Biochemist: A phenylalanine sits in a loop right at the N-terminus of this target, an arsenite methyltransferase from the Parcubacteria group. Here are the sequences.

Target: MFTDPQKNIEALGLAPGMHVADLGAGSGFYVLEAAKRVGDSGRVYAVDVQKDLLQKIKNRAGLEHLFNIEVIWGNVEKIGGTKLKEGSMDLVIASNILFQVEAKNDFIGEAKRILKPKGRVFLIDWSDSFGGMGPAKEAVVLPKDARRLFEAGGFVFEREIKAGDHHYGLVFKKI

Starting minibinder: AKEEWLKYLKGIALSFVKQIKKNGGEYQEDVDFVVEDMEYQVRKTLKGNPKRLSEEEIREVIREVRELMEEELKK

In silico complex, binder last:
Amino acid sequence: MFTDPQKNIEALGLAPGMHVADLGAGSGFYVLEAAKRVGDSGRVYAVDVQKDLLQKIKNRAGLEHLFNIEVIWGNVEKIGGTKLKEGSMDLVIASNILFQVEAKNDFIGEAKRILKPKGRVFLIDWSDSFGGMGPAKEAVVLPKDARRLFEAGGFVFEREIKAGDHHYGLVFKKI
Amino acid sequence: AKEEWLKYLKGIALSFVKQIKKNGGEYQEDVDFVVEDMEYQVRKTLKGNPKRLSEEEIREVIREVRELMEEELKK
Repeated sequence: MFTDPQKNIEALGLAPGMHVADLGAGSGFYVLEAAKRVGDSGRVYAVDVQKDLLQKIKNRAGLEHLFNIEVIWGNVEKIGGTKLKEGSMDLVIASNILFQVEAKNDFIGEAKRILKPKGRVFLIDWSDSFGGMGPAKEAVVLPKDARRLFEAGGFVFEREIKAGDHHYGLVFKKI
Repeated sequence: AKEEWLKYLKGIALSFVKQIKKNGGEYQEDVDFVVEDMEYQVRKTLKGNPKRLSEEEIREVIREVRELMEEELKK
């Protein structure tokens, strides 16, 4: 997490009772913060291909007494790969994942599939290659390209969020 | 490359030090959580980059960031 998840997630206006999926959850910084905000009436789903990361999220959630987190070993690059029910999420978080997924259209399609009508994607990704020391230049998905991919995938761009150095944040709404 | 990554991560780590200090008490699990995520994110970010840090360089960067955090938290 090369950004401040607390500030970024505050900008989203999460409400008690919301269902949130973090696609490519990593170490779970967004998962943990979202769980605190949606409360016991809501639920957060951490989806990742790496079982050891999911176990660490589960352990950390236990230490913080957060009982509204579900971990899912799933493939976010495949339609149905999250194992989440169609139309069940209020928000999808995609943090530092889009630059590395190869099947970007399927990733976006899976995000759309699990979102409720009018549900949102919060995308955070690298805006540049950090002078060649970060993501390879060809892997960077520029904000304009991210917008093109999501709009072609059935989303409308809503707004930009400041996401820290070398990063951008975009909010999309499911049509 | 190693020194630029170190400078970048130290800046982020100091922000986390401030938050951890507000919590008080024992900080080792918080430090572990932060530096383990940094290590994961560095490897993930550099996958396929011909200028990527070696495994030894990544371990050195993470060790130095951890040492900075621990030193600041003792103050």

How do they meet?

Structural biologist: The binder's first helix lies against that residue, target Phe2, and its second runs from target Arg60 to the loop around Met133. None of these binders has been made or assayed, so structures and binding effects are all predictions.

Biochemist: What does swapping binder Thr45 to Asn, in the second helix, do?

Structural biologist: The mutant scores below the starting design, our template. Threonine rests against target Trp126, Gly134 and Pro135, whereas asparagine yields no reliable pose. A more polar group may suit that nonpolar patch poorly.

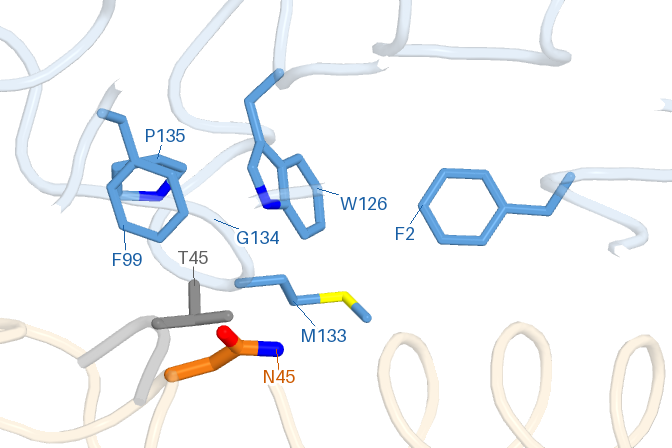
Binder Thr45 to Asn near Trp126, Gly134 and Pro135, with the old side chain gray, the new one orange and target residues blue. These views use one predicted model apiece and draw its polar contacts as dashes; the text follows the consensus of the predictions, so the two can differ.

Biochemist: And Gly48 to Ala, in the binder loop after that helix?

Structural biologist: Computed binding goes down. Glycine only grazes target Ala136, while alanine meets target Phe99 and Pro135 and forms a backbone hydrogen bond with Ala136. Those gains don't explain the drop; perhaps the loop needs glycine's flexibility.

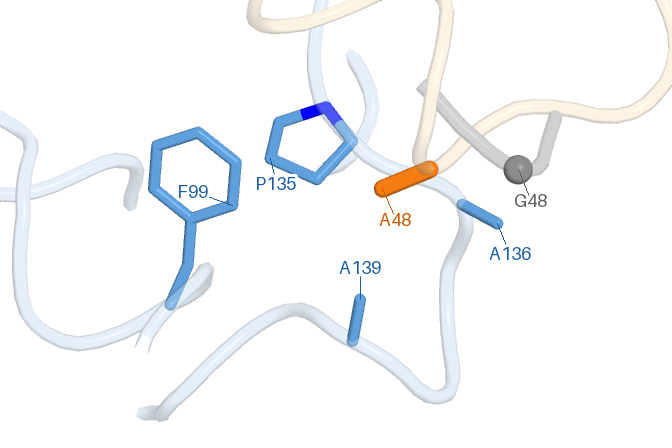
Binder Gly48 to Ala, with target Phe99, Pro135 and Ala136.

Biochemist: How about Phe33 to Leu, in the binder's second helix?

Structural biologist: It scores below the template. The ring lies against target Ser27, Phe29, Leu32 and Arg60, and with leucine the binder cannot be placed with confidence. That surface probably wants a broad, flat partner.

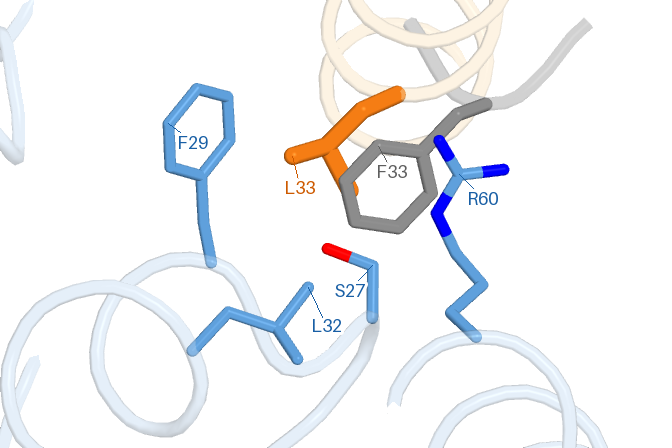
Binder Phe33 to Leu, with target Ser27, Phe29, Leu32 and Arg60.

Biochemist: What about Glu36 to Asp with Thr45 to Ile, along the same helix?

Structural biologist: Computed binding falls, and the pose is uncertain. Aspartate might be too short for glutamate's salt bridge to target Lys56, or isoleucine too bulky beside target Trp126. Neither swap can be blamed individually.

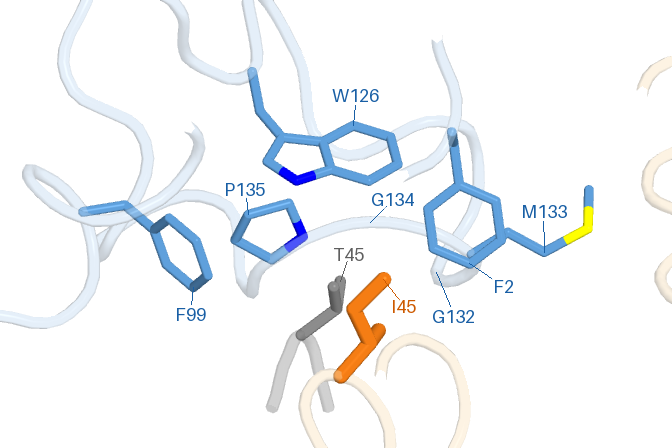
Binder Thr45 to Ile, with target Trp126, Gly134 and Pro135.

Biochemist: And binder Phe33 to Trp?

Structural biologist: This mutant scores above the template and replaces it. Tryptophan keeps the contacts with target Phe29, Leu32 and Arg60 and adds a hydrogen bond to the backbone of target Ser27. Its broad ring and NH donor plausibly both help, consistent with the leucine result.

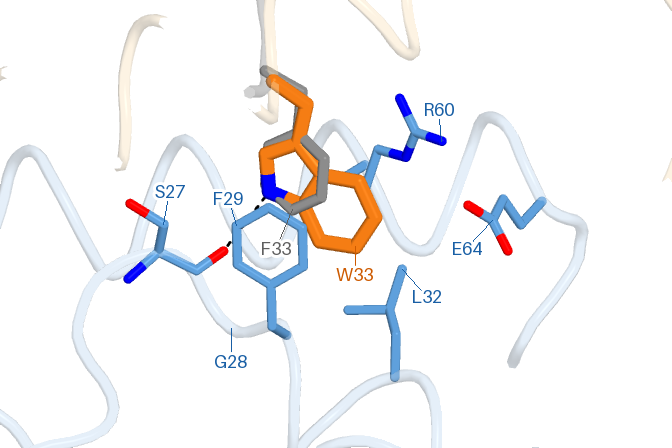
Binder Phe33 to Trp, with target Ser27, Phe29, Leu32 and Arg60.

Biochemist: What happens with Lys44 to Arg, further along that helix?

Structural biologist: Computed binding goes up, so Arg44 joins Trp33 in the template. Lysine already hydrogen-bonds to target Gln100 and the backbone of target Asn96. Arginine keeps both links and adds a backbone-mediated bond with Gln100. Its multiple donors may suit this polar spot.

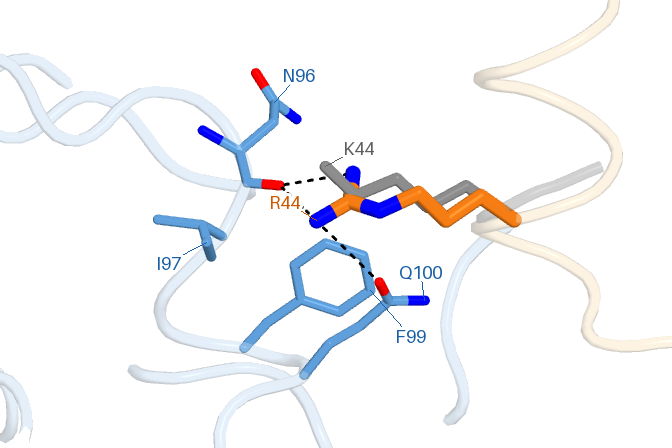
Binder Lys44 to Arg, with target Asn96 and Gln100.

Biochemist: And a charge reversal in the binder's loop, Lys51 to Glu?

Structural biologist: The mutant scores below the template. Lysine has no lasting target contact, and glutamate merely brushes target Gly131 and Gly132. Target Met133 trades binder Ala1 and Glu4 for Tyr8 and Leu9, and binder Trp5 leaves target Phe2. That rearrangement may matter more than the charge.

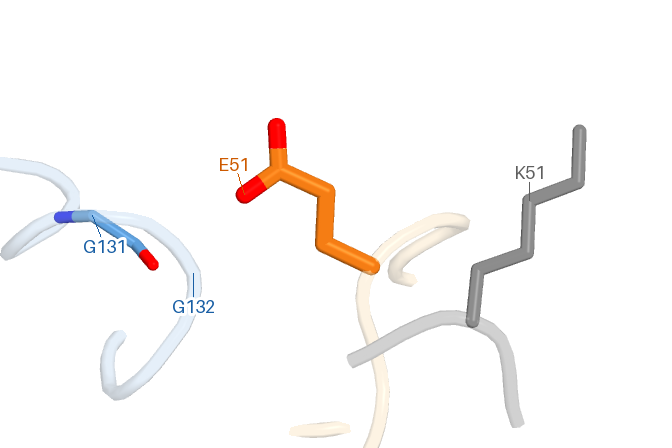
Binder Lys51 to Glu beside target Gly131 and Gly132, with the old binder laid onto the new pose.

Biochemist: How does Leu46 to Phe fare, in the binder's second helix?

Structural biologist: Down goes computed binding. Leucine touches target Gly134, whereas the ring meets target Met133, and binder Glu29 loses a hydrogen bond to target Arg60. The extra bulk may nudge the helix.

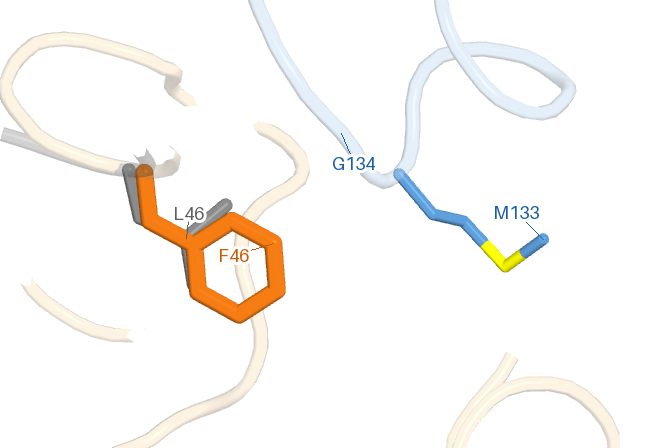
Binder Leu46 to Phe, with target Met133 and Gly134.

Biochemist: And Leu9 to Val, in the first helix?

Structural biologist: That scores far below the template. Both residues touch target Phe2, but binder Trp5 loses target Trp126 and Phe130. Valine is shorter and less suited to helices, so it may support its neighbours poorly.

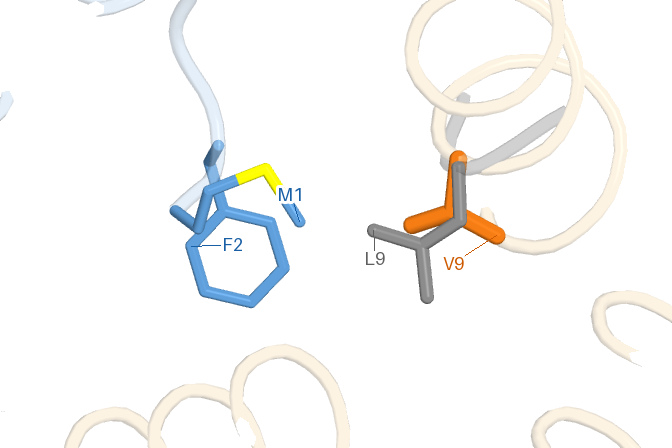
Binder Leu9 to Val, with target Met1 and Phe2.

Biochemist: What about Tyr8 to Phe, in that helix, together with Lys51 to Glu?

Structural biologist: Computed binding rises, and both swaps enter the template. Tyrosine hydrogen-bonds to target His167 and the backbones of target Phe2 and Asp165. Phenylalanine gives up those bonds and nestles among target Phe2, Trp126, Met133, Asp165 and His166. Binder Glu51 and Trp5 now bond to the backbone of target Gly132. Since Glu51 alone scores lower, removing the hydroxyl seems decisive, perhaps letting the ring settle against nonpolar neighbours, though it may need Glu51 alongside.

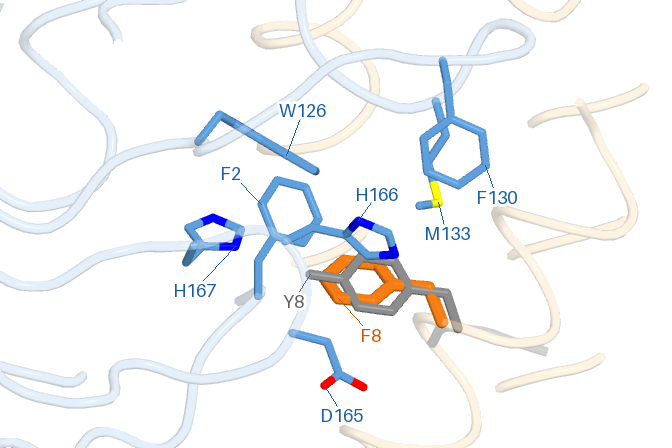
Binder Tyr8 to Phe, with target Phe2, Trp126, Met133, Asp165 and His166.

Biochemist: And binder Thr45 to Arg?

Structural biologist: Computed binding drops sharply. Arginine touches target Met133 and Gly134 but loses threonine's contacts with Trp126 and Pro135. Every replacement here is larger than threonine, which suggests limited room.

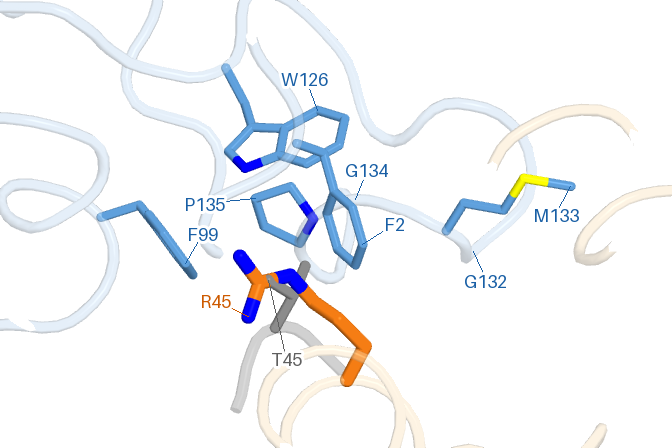
Binder Thr45 to Arg, with target Trp126, Met133, Gly134 and Pro135.

Biochemist: What of Phe16 to Tyr with Glu29 to His, one in each binder helix?

Structural biologist: The mutant scores about level with the template, which stays. Tyrosine keeps the ring's contacts with target Met1 and Phe29 but loses Pro5. Histidine, like glutamate, only skims target Arg60 and Leu63. Both swaps may be tolerated, or their effects may cancel.

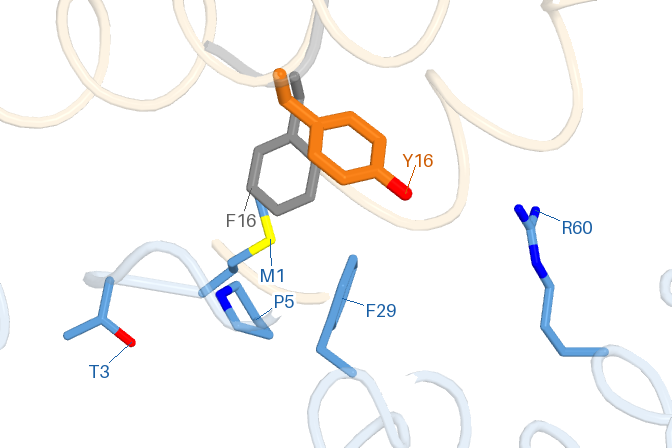
Binder Phe16 to Tyr, with target Met1, Pro5 and Phe29.

Biochemist: And Glu4 to Ser, in the first helix, with Leu46 to Phe?

Structural biologist: The pair scores far below the template. Glutamate lies against target Phe130, while the short serine scarcely reaches target Met133. Position 46 hardly touches the target with either residue, and binder Trp5 loses target Phe2 and Trp126. Phe46 is unfavorable alone in an earlier template, so serine's share is unclear.

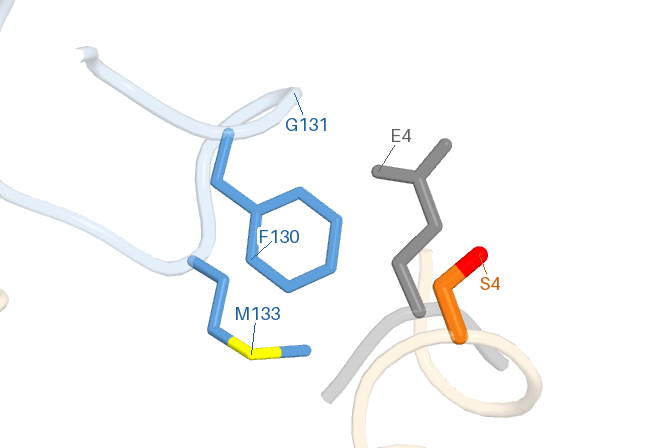
Binder Glu4 to Ser, with target Phe130 and Met133.

Biochemist: How about binder Phe8 to His?

Structural biologist: Computed binding goes down a long way. Histidine bonds to the backbone of target Phe2 and touches Phe130, but abandons target Trp126, Met133, Asp165 and His166. As with tyrosine, hydrogen bonding seems a poor substitute for nonpolar packing here.

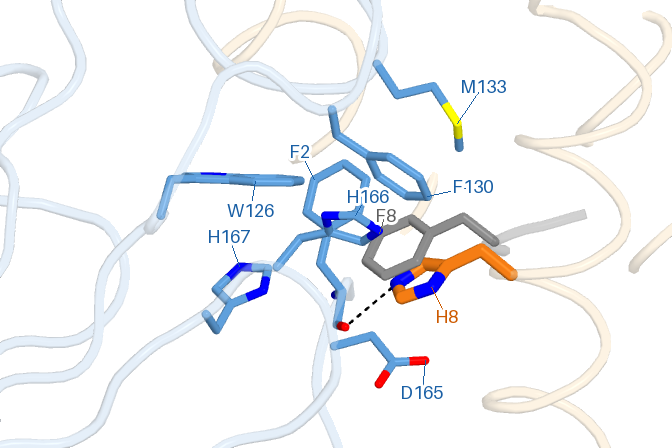
Binder Phe8 to His, with target Phe2, Trp126, Phe130 and Met133.

Biochemist: And Asp37 to Ile, midway along the second helix?

Structural biologist: It scores far below the template, with no dependable pose. Aspartate hydrogen-bonds to target Ser27 and the backbone of target Met1 while resting against Phe29. Isoleucine's side chain can make neither bond, which probably removes an anchor.

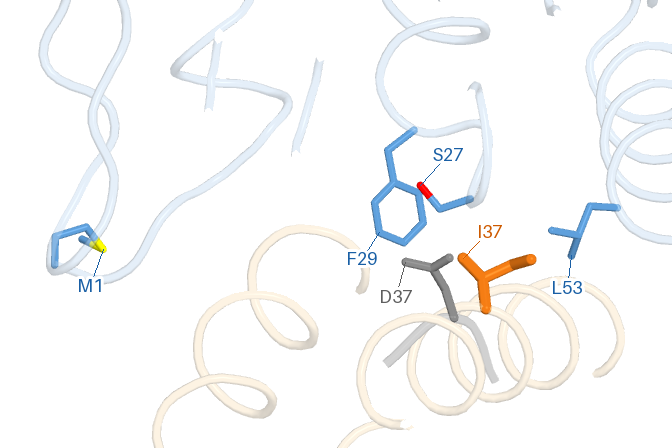
Binder Asp37 to Ile, with target Met1, Ser27 and Phe29.

Biochemist: What does binder Leu9 to Phe do?

Structural biologist: There is a large fall in computed binding. The ring keeps target Phe2 and adds Met133, but binder Trp5 loses target Phe2 and Trp126. Given the valine result, leucine's particular size and shape seem to matter.

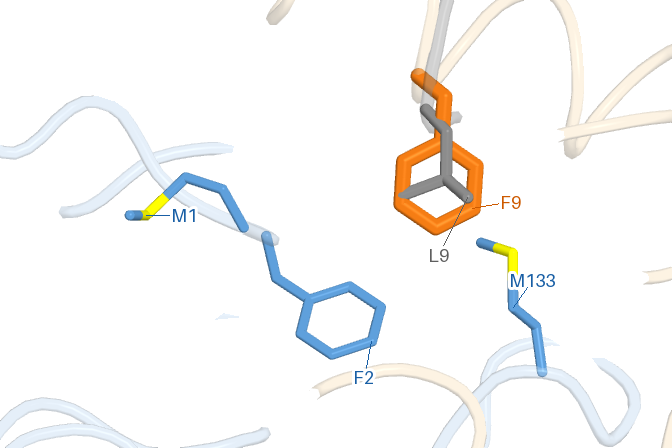
Binder Leu9 to Phe, with target Phe2 and Met133.

Biochemist: And Gln41 to Asn, in the second helix?

Structural biologist: This mutant lands far below the template. Both amides touch target Phe2, so the local contacts don't explain it. Binder Trp5 does lose target Trp126 and Gly132, hinting that the shorter side chain alters how the binder sits.

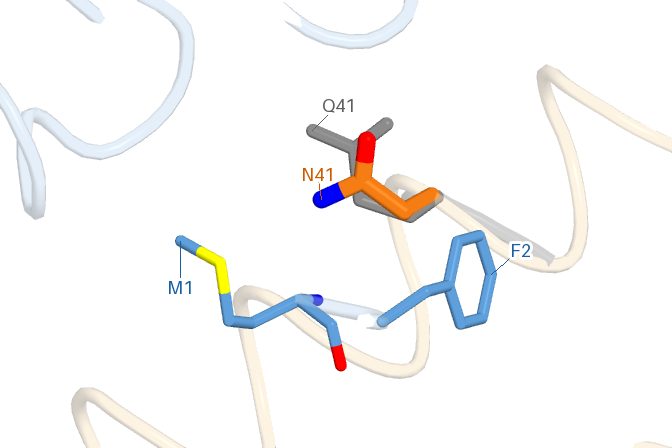
Binder Gln41 to Asn, with target Met1 and Phe2.

Biochemist: What about binder Trp33 to Phe with Arg44 to Gln?

Structural biologist: Computed binding goes down steeply. Phenylalanine keeps the packing but lacks the bond to the backbone of target Ser27. Glutamine still bonds to target Gln100 but loses Asn96. Both losses plausibly contribute, though their shares can't be separated.

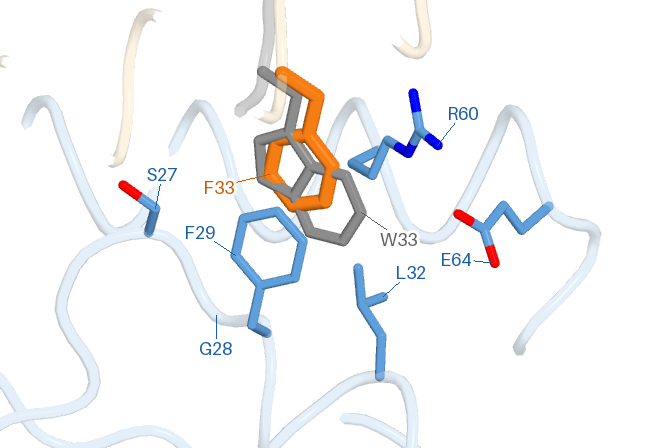
Binder Trp33 to Phe, with target Ser27, Phe29, Leu32 and Arg60.

Biochemist: Which design comes out best overall?

Structural biologist: The template carrying Tyr8 to Phe, Phe33 to Trp, Lys44 to Arg and Lys51 to Glu. Its computed binding is far above the starting design's, and its interface is predicted with confidence.

Final sequence: AKEEWLKFLKGIALSFVKQIKKNGGEYQEDVDWVVEDMEYQVRRTLKGNPERLSEEEIREVIREVRELMEEELKK

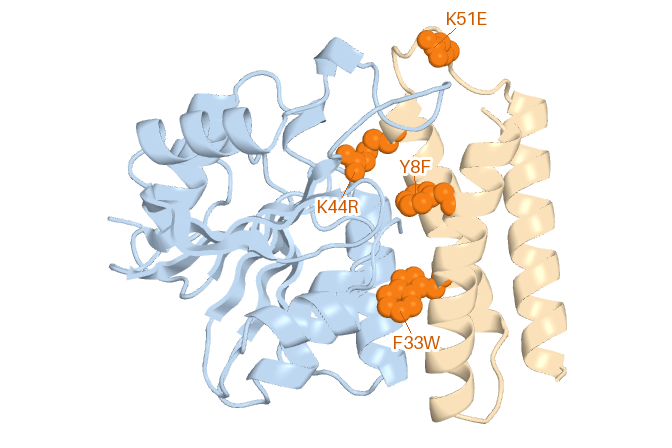
The whole final complex, with the target pale blue, the binder pale orange and side chains that differ from the start as orange spheres.

Biochemist: So what does this target want from a binder?

Structural biologist: The predictions favor nonpolar packing around target Phe2, Trp126 and Met133, supplied by binder Trp5, Phe8 and Leu9, with Glu51 reaching target Gly132 when paired with Phe8. On the second helix, they favor a broad ring with a donor at 33, aspartate at 37 for target Met1 and Ser27, and arginine at 44 for target Asn96 and Gln100. Binder Asp30 and Glu36 provide salt bridges to target Arg60 and Lys56.

They also favor keeping binder Gln41, a compact Thr45 and Gly48. They weigh against polar rings at 8, resizing Leu9, leucine at 33, a hydrophobic replacement at 37 and extra bulk at 45 or 46. Several low-scoring mutants gain contacts while pulling binder Trp5 off target Trp126, so a new contact is best judged alongside those it displaces.